# Mutations in a nanobody directed at a Streptomyces RelE/ParE family toxin

## The starting design

The starting design is a 119-residue nanobody (VHH) modelled against a Streptomyces type II toxin-antitoxin system toxin of the RelE/ParE family. The target sequence may represent one domain of the protein.

Target: MYKLRYSPPVEAVWDSLPDQARDEFTRAIAAACDDPWKHTKPRGEDPRDVRRILHLQHTVAGLLIMEAATFGRIYVDSLDYLS

Starting nanobody: EVQLVESGGGLVQPGGSLRLSCAASGRINSSYIIGWFRQAPGQEREFVALILLAGGSTDYSDSAKGRFTISRDNAKNTVYLQMNSLKPEDTGVYFCAARQLLSSTYKYWGQGTQVTVSS

In silico complex, binder last:
Amino acid sequence: MYKLRYSPPVEAVWDSLPDQARDEFTRAIAAACDDPWKHTKPRGEDPRDVRRILHLQHTVAGLLIMEAATFGRIYVDSLDYLS
Amino acid sequence: EVQLVESGGGLVQPGGSLRLSCAASGRINSSYIIGWFRQAPGQEREFVALILLAGGSTDYSDSAKGRFTISRDNAKNTVYLQMNSLKPEDTGVYFCAARQLLSSTYKYWGQGTQVTVSS
């Protein structure tokens, strides 16, 4: 199980999202926190790239998978509203 | 616009168990995290446990791990804190609180329910 981290710019985008986009992102990120390698796409061609893309109907997010000694983390480094 | 009401507190002997409930109403949906916090007399409020309403991911404080379980009722907007192996140091007022997934603060708070662990 991965813990979620994010930055103030990402929070600002989140605060502006409609409920439908927030709901969609939340469901997808919950799945990614359970198994990020299965539920996200790598940014490049390497399936082990820690830089992931989560492309949904209403948003697209850049994620970083970070392993710590006792647990993993997913850092949301970008979030963009598509409409 | 979110209302939270705690219940289930009471007096219990050390080693006993209690189940707290947090009933949520208003504009609450899957993007919310519900957390439990507690405050002992003369102490600052401290985090106990949380659950993400979408998918049910949980996290616990060190003092709660292995003894407390946070869960939700899929049919209701109700979150539970099952507290086992209670100790006198678990005494305090327990609050539930709500925040959205990518918000920095818990915006909505309940009134609290008293838990007293005493022999």

All structures and effects described here are computed, and remain plausible but untested predictions. Numbering runs sequentially along each chain and follows no antibody scheme.

The nanobody sits on a largely helical surface. In CDR1, its Arg27 forms a salt bridge with target Asp19, Ser30 hydrogen-bonds to target Asp23, and Ser31 rests against target Trp14, Arg22 and Thr26. Leu52 of CDR2 also meets target Thr26.

In CDR3, Gln100 packs against and hydrogen-bonds to target Trp14 and Arg22. Leu101 and Leu102 together cover target Leu4, Tyr6, Trp14, Phe25 and Thr26. Ser103 and Ser104 make backbone hydrogen bonds with target Tyr6 and Glu11, respectively, and Ser104 also reaches Glu11 through its side chain.

Each round mutates the reference, the best design so far, and is compared with it. All mutations are in the nanobody.

## Round 1: S30V

With S30V, the complex is predicted to stay about as stable as before. Valine gives up the serine's hydrogen bond to target Asp23 and instead packs against target Asp23 and Arg27, while nanobody Leu52 loses its contact with target Thr26. Gains and losses may cancel, and the starting design remains the reference.

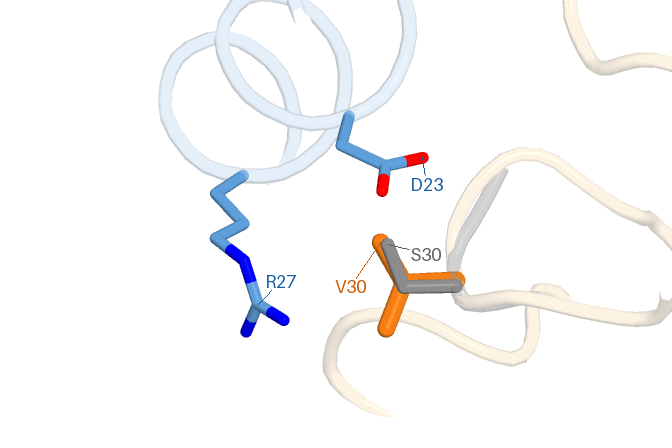
S30V beside target Asp23 and Arg27, with the old side chain gray, the new one orange and target residues blue. Dashes in these pictures mark polar contacts in a single prediction; the text goes by what most predictions agree on, which may be fewer bonds.

## Round 2: L102Y and S103H

The model indicates that L102Y with S103H greatly weakens the interface. In the reference, Leu102 lies against target Tyr6, Trp14 and Phe25, and Ser103 makes a backbone hydrogen bond with Tyr6. The mutant cannot be placed reliably on the target. Two new rings may crowd this aromatic patch, but their effects cannot be separated. Neither is kept.

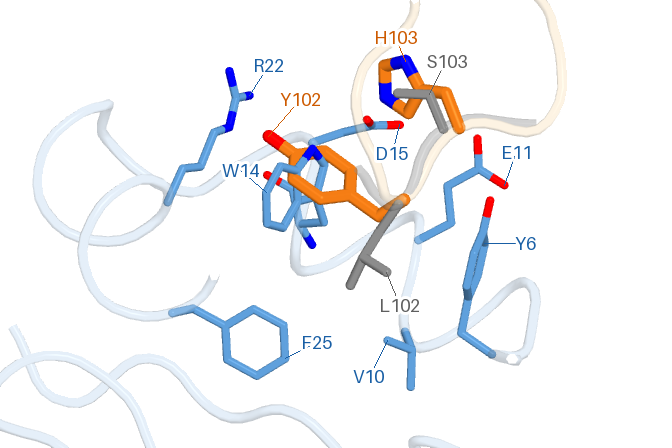
L102Y and S103H laid onto the reference pose, near target Tyr6, Trp14 and Phe25.

## Round 3: N29T

The N29T mutant looks like an improvement in the prediction. In CDR1, Asn29 only grazes target Asp19, and threonine lightly brushes both Asp19 and Asp23. Nanobody Gln100 meanwhile loses its hydrogen bonds to target Trp14 and Arg22, so the contacts do not explain the gain. This mutant becomes the reference.

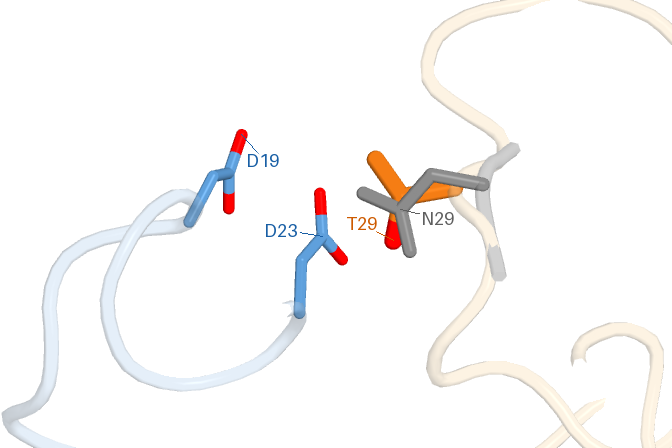
N29T beside target Asp19 and Asp23.

## Round 4: Q100G

Here Q100G is examined, and predicted binding is essentially unaffected. Gln100 packs against target Trp14, whereas glycine, with no side chain, hardly reaches it. Nanobody Thr29 gains a hydrogen bond to target Asp23, which may compensate. The glutamine's own hydrogen bonds are already absent in this reference, so their value goes untested. Gln100 stays.

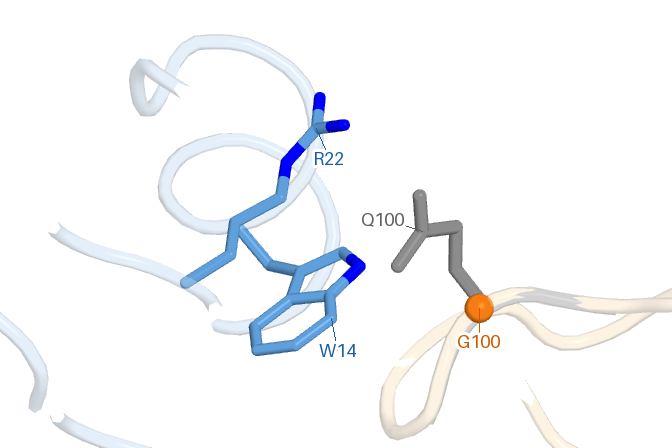
Q100G beside target Trp14 and Arg22.

## Round 5: S30V

S30V, now alongside Thr29, leaves the modelled hold on the target tighter than that of the reference. Valine again trades a hydrogen bond to target Asp23 for packing against target Asp23 and Arg27. This time nanobody Thr29 picks up a hydrogen bond to Asp23, and Gln100 regains its bonds to target Trp14 and Arg22, although Ser31 loses contact with target Thr26.

Threonine may take over the serine's polar role, letting valine add packing at little cost. That would explain the difference from round 1. The mutation is carried forward.

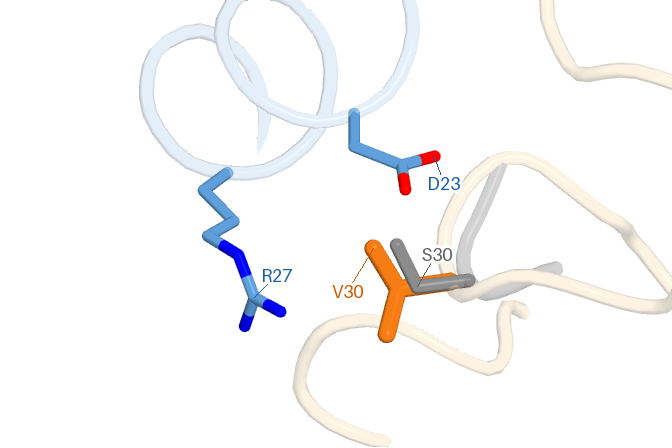
S30V beside target Asp23 and Arg27.

## Round 6: A54V and G55N

The change is A54V with G55N, and the predicted effect is a tighter hold. In CDR2, Ala54 only skims target Thr26 and Ala30, whereas valine packs against both and against target Arg27. Gly55 has no steady contact, and asparagine just reaches Ala30. In CDR3, Leu102 gains target Leu4 while Leu101 loses target Phe25.

Fuller nonpolar coverage of the helix is a plausible cause, although neither mutation is tested alone. Both enter the reference.

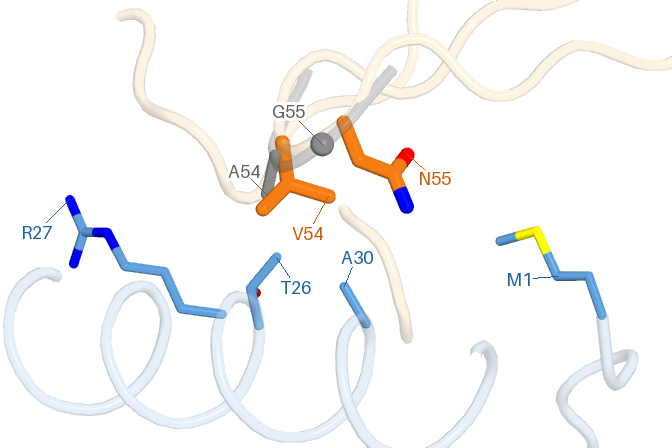
A54V and G55N near target Thr26, Arg27 and Ala30.

## Round 7: T105S

After T105S, the modelled complex holds together much as before. Neither threonine nor serine makes steady contact with the target from this CDR3 position, so the lost methyl group probably matters little. Thr105 is retained.

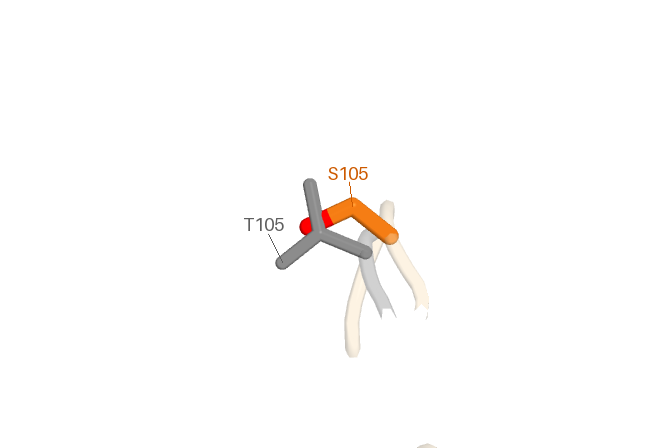
T105S, with no target residue close enough to be drawn.

## Round 8: S57N

According to the model, S57N leaves the interface about as strong as it was. Ser57 in CDR2 has no consistent partner, and the longer asparagine only brushes target Met1, apparently too lightly to help. The reference is unchanged.

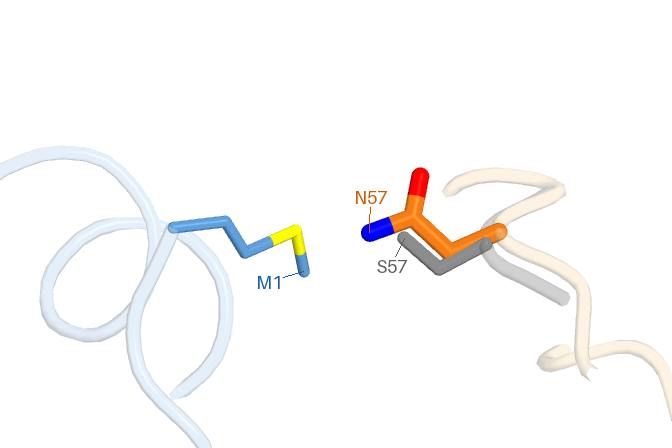
S57N near target Met1.

## Round 9: V30E and L102I

The mutant carrying V30E and L102I looks like a large step backward in the prediction. Glu30 keeps the valine's packing and forms a salt bridge with target Arg27, but brings negative charge close to target Asp23. Nanobody Thr29 also stops packing against Asp23. Ile102 retains target Tyr6, Trp14 and Phe25, loses Leu4 and adds Val10 and Glu11.

Charge repulsion, a poorer fit of the β-branched isoleucine, or both could be responsible. Both mutations are discarded.

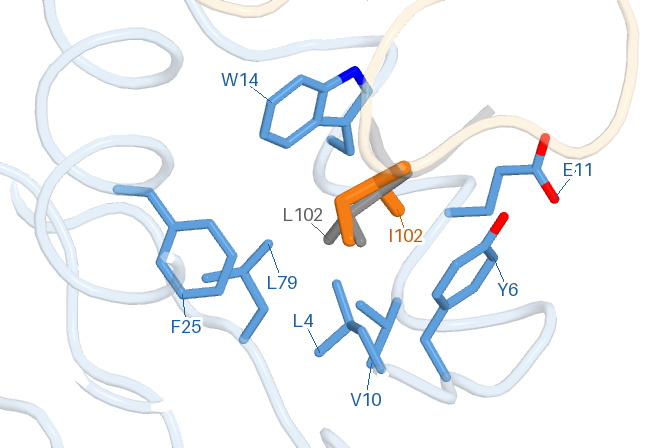
L102I among target Leu4, Tyr6, Val10, Glu11, Trp14 and Phe25.

## Round 10: T29R

This round examines T29R, which has little effect on computed binding. Thr29 packs against and hydrogen-bonds to target Asp23. Arginine instead packs against target Asp19 and forms salt bridges with both aspartates, while nanobody Ser31 loses contact with target Arg22. The charges match, but the cost of desolvating and ordering a long side chain may offset the benefit. Thr29 stays.

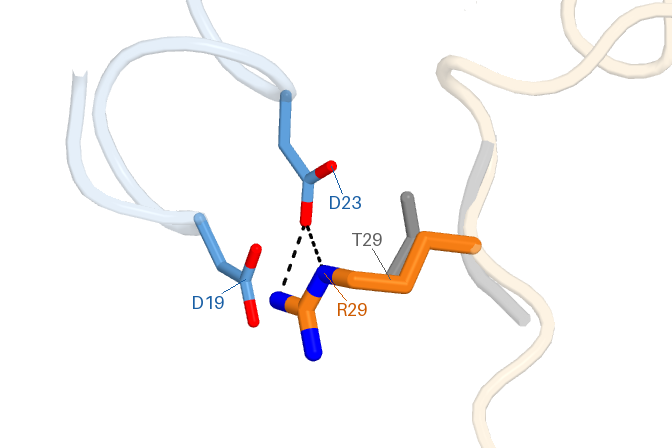
T29R beside target Asp19 and Asp23.

## Round 11: S31M

S31M leaves the predicted hold far looser than that of the reference. Ser31 fits against target Trp14 and Arg22, and with methionine in its place no dependable binding arrangement emerges. Because this is the only mutation, the result points directly to position 31, where a long side chain probably lacks room. Serine is retained.

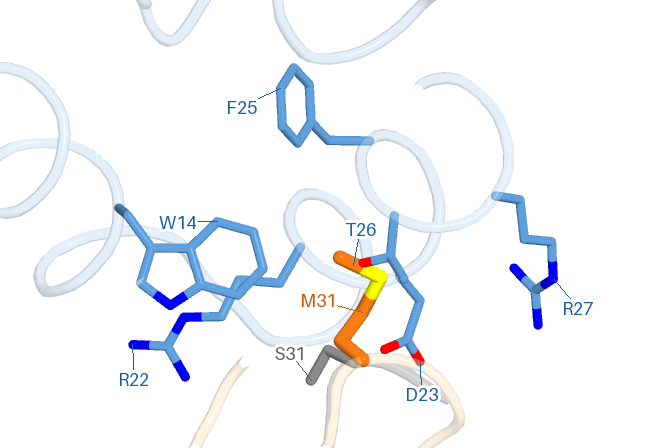
S31M laid onto the reference pose, near target Trp14, Arg22 and Thr26.

## Round 12: R27S and S31D

The change is R27S with S31D, and the modelled effect is a much looser hold. Nanobody Arg27 forms a salt bridge with target Asp19, although it also lies near the like charge of target Arg22. Serine cannot supply that bridge, and aspartate puts a charge where Ser31 meets target Trp14 and Arg22. The mutant's position is too uncertain to assign contacts, and either mutation could be the cause. Neither is adopted.

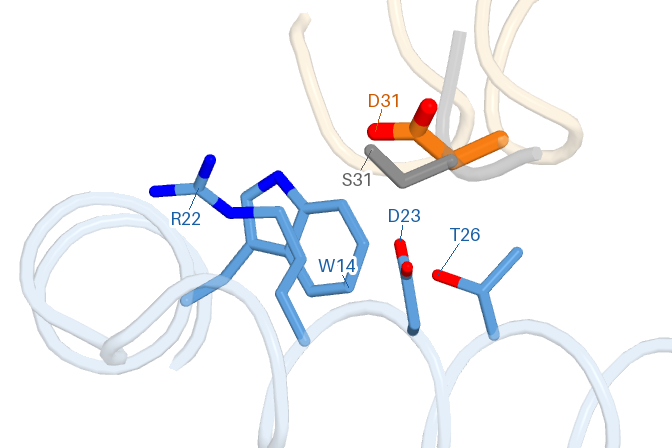
S31D near target Trp14, Arg22, Asp23 and Thr26.

## Round 13: L101F and L102M

Owing to L101F and L102M together, the complex is predicted to weaken. Phe101 keeps the leucine's contacts with target Leu4, Trp14 and Thr26 and adds Ile29. Met102 retains target Tyr6, Trp14 and Phe25, exchanges Leu4 for Val76, and makes a backbone hydrogen bond with Tyr6.

These added contacts do not account for a loss. The leucine pair may simply fit the surface better than a rigid ring beside a flexible chain. Both leucines stay.

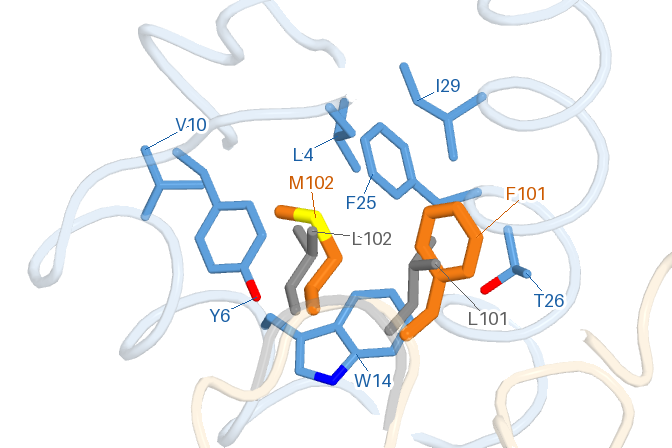
L101F and L102M near target Leu4, Tyr6, Trp14, Phe25, Thr26 and Ile29.

## Round 14: R99S

The model suggests that R99S neither strengthens nor weakens the interface appreciably. Neither residue steadily contacts the target from this CDR3 position. Neighboring Gln100 loses its hydrogen bond to target Trp14 without evident cost. The reference keeps Arg99.

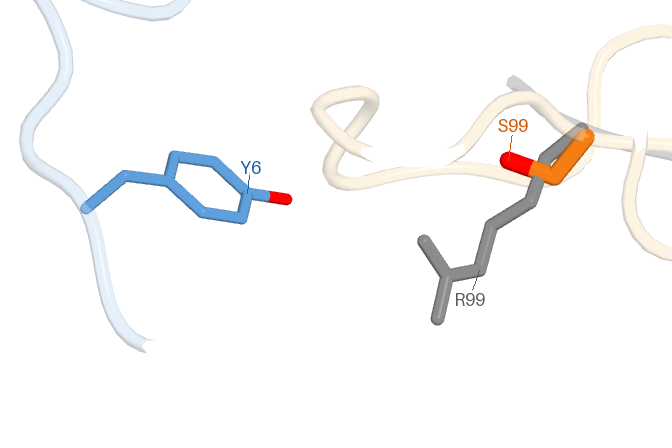
R99S, with target Tyr6 shown.

## Round 15: S104H

The S104H mutant looks roughly equivalent to the reference in the prediction. Histidine preserves the backbone hydrogen bond with target Glu11 and replaces the serine's side-chain bond with packing against target Tyr6 and Glu11. The exchange appears even, and it is not carried forward.

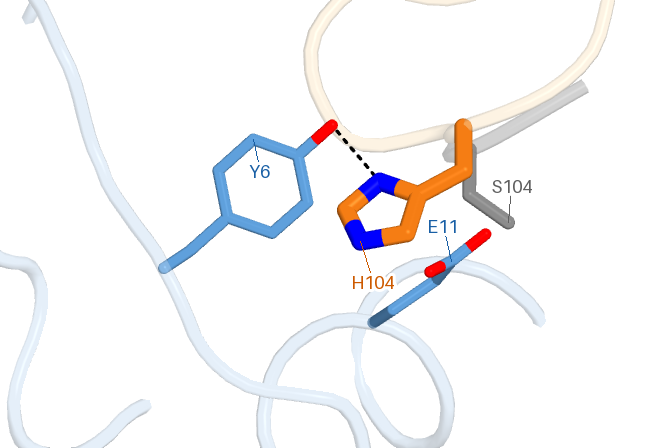
S104H beside target Tyr6 and Glu11.

## Round 16: S104R

Here S104R is tested, and predicted binding is largely unchanged. In place of the serine's side-chain hydrogen bond, arginine forms a salt bridge with target Glu11 and packs against target Tyr6, Pro8 and Glu11. Serine, histidine and arginine all keep the backbone bond with Glu11, which may matter more than the side chain. Ser104 stays.

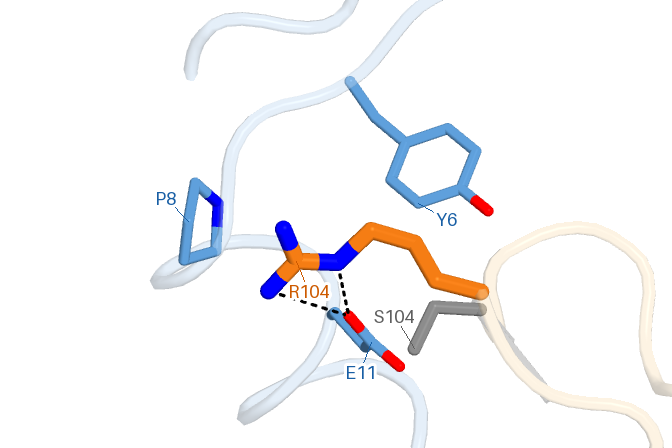
S104R beside target Tyr6, Pro8 and Glu11.

## Round 17: V30Y

V30Y leaves the computed hold much looser than that of the reference. Valine packs against target Asp23 and Arg27, but tyrosine keeps only Arg27. The ring is probably too large to settle against this part of the helix as the smaller residues do. Val30 is retained.

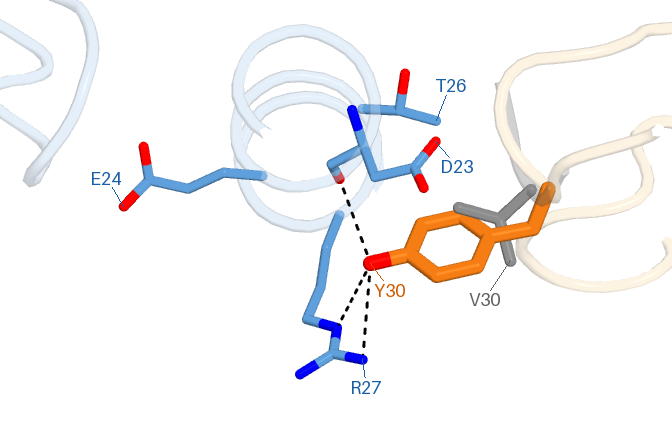
V30Y near target Asp23, Glu24, Thr26 and Arg27.

## Round 18: V54L and R99F

The change is V54L with R99F, and the predicted effect is a far looser hold. Val54 packs against target Thr26, Arg27 and Ala30, while Arg99 has no steady target contact. The model finds no convincing placement for the mutant. Leucine may overfill the valine's site, or phenylalanine may disturb CDR3, since tolerance of serine at position 99 need not extend to a ring. Neither is kept.

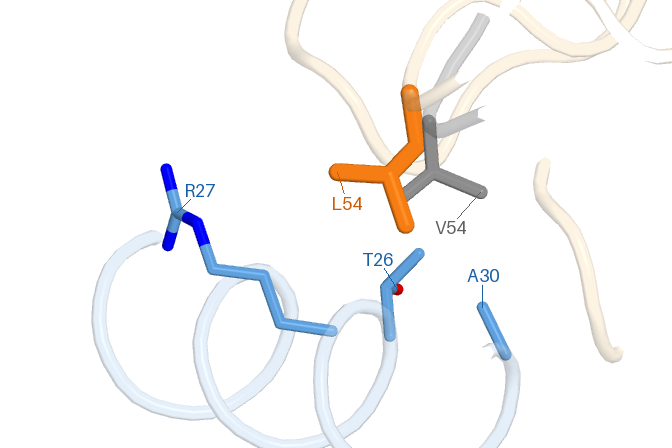
V54L near target Thr26, Arg27 and Ala30.

## The final design

The best design is the reference from round 6, carrying N29T, S30V, A54V and G55N. It is predicted to bind far better than the starting design, and its interface is modelled with confidence.

Final nanobody: EVQLVESGGGLVQPGGSLRLSCAASGRITVSYIIGWFRQAPGQEREFVALILLVNGSTDYSDSAKGRFTISRDNAKNTVYLQMNSLKPEDTGVYFCAARQLLSSTYKYWGQGTQVTVSS

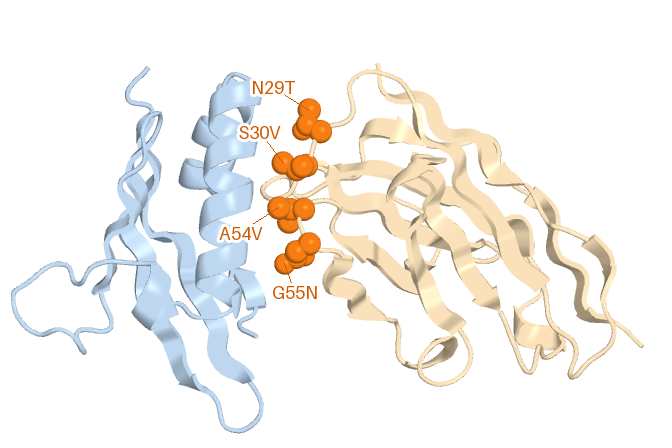
The final complex, with the target pale blue, the nanobody pale orange and side chains that differ from the start as orange spheres.

## What the target wants from a binder

The predictions favor aliphatic coverage of the patch formed by target Leu4, Tyr6, Trp14 and Phe25. Nanobody Leu101 and Leu102 provide it, and every variant that alters them fares worse, though always with two mutations at once. Beside them, Ser103 and Ser104 supply backbone hydrogen bonds with target Tyr6 and Glu11. Position 104 accepts varied side chains, and Gln100 contacts target Trp14 and Arg22 but is dispensable in the one background tested.

Along the target helix from Asp19 to Ala30, the predictions mostly favor compact residues. These are a hydrogen-bond donor such as Thr29 for target Asp23, Val30 against target Asp23 and Arg27, and a small Ser31 against target Trp14 and Arg22. Val54, introduced with Asn55, covers target Thr26, Arg27 and Ala30. Nanobody Arg27 pairs with target Asp19, although its contribution is not isolated.

The clearest things to avoid are bulky side chains at nanobody positions 30 and 31. Acidic residues there and a larger residue at 54 are also suspect, on evidence from paired mutations only. Extra salt bridges from positions 29 and 104 bring no predicted gain, nor do the serine and asparagine substitutions at peripheral positions 57, 99 and 105.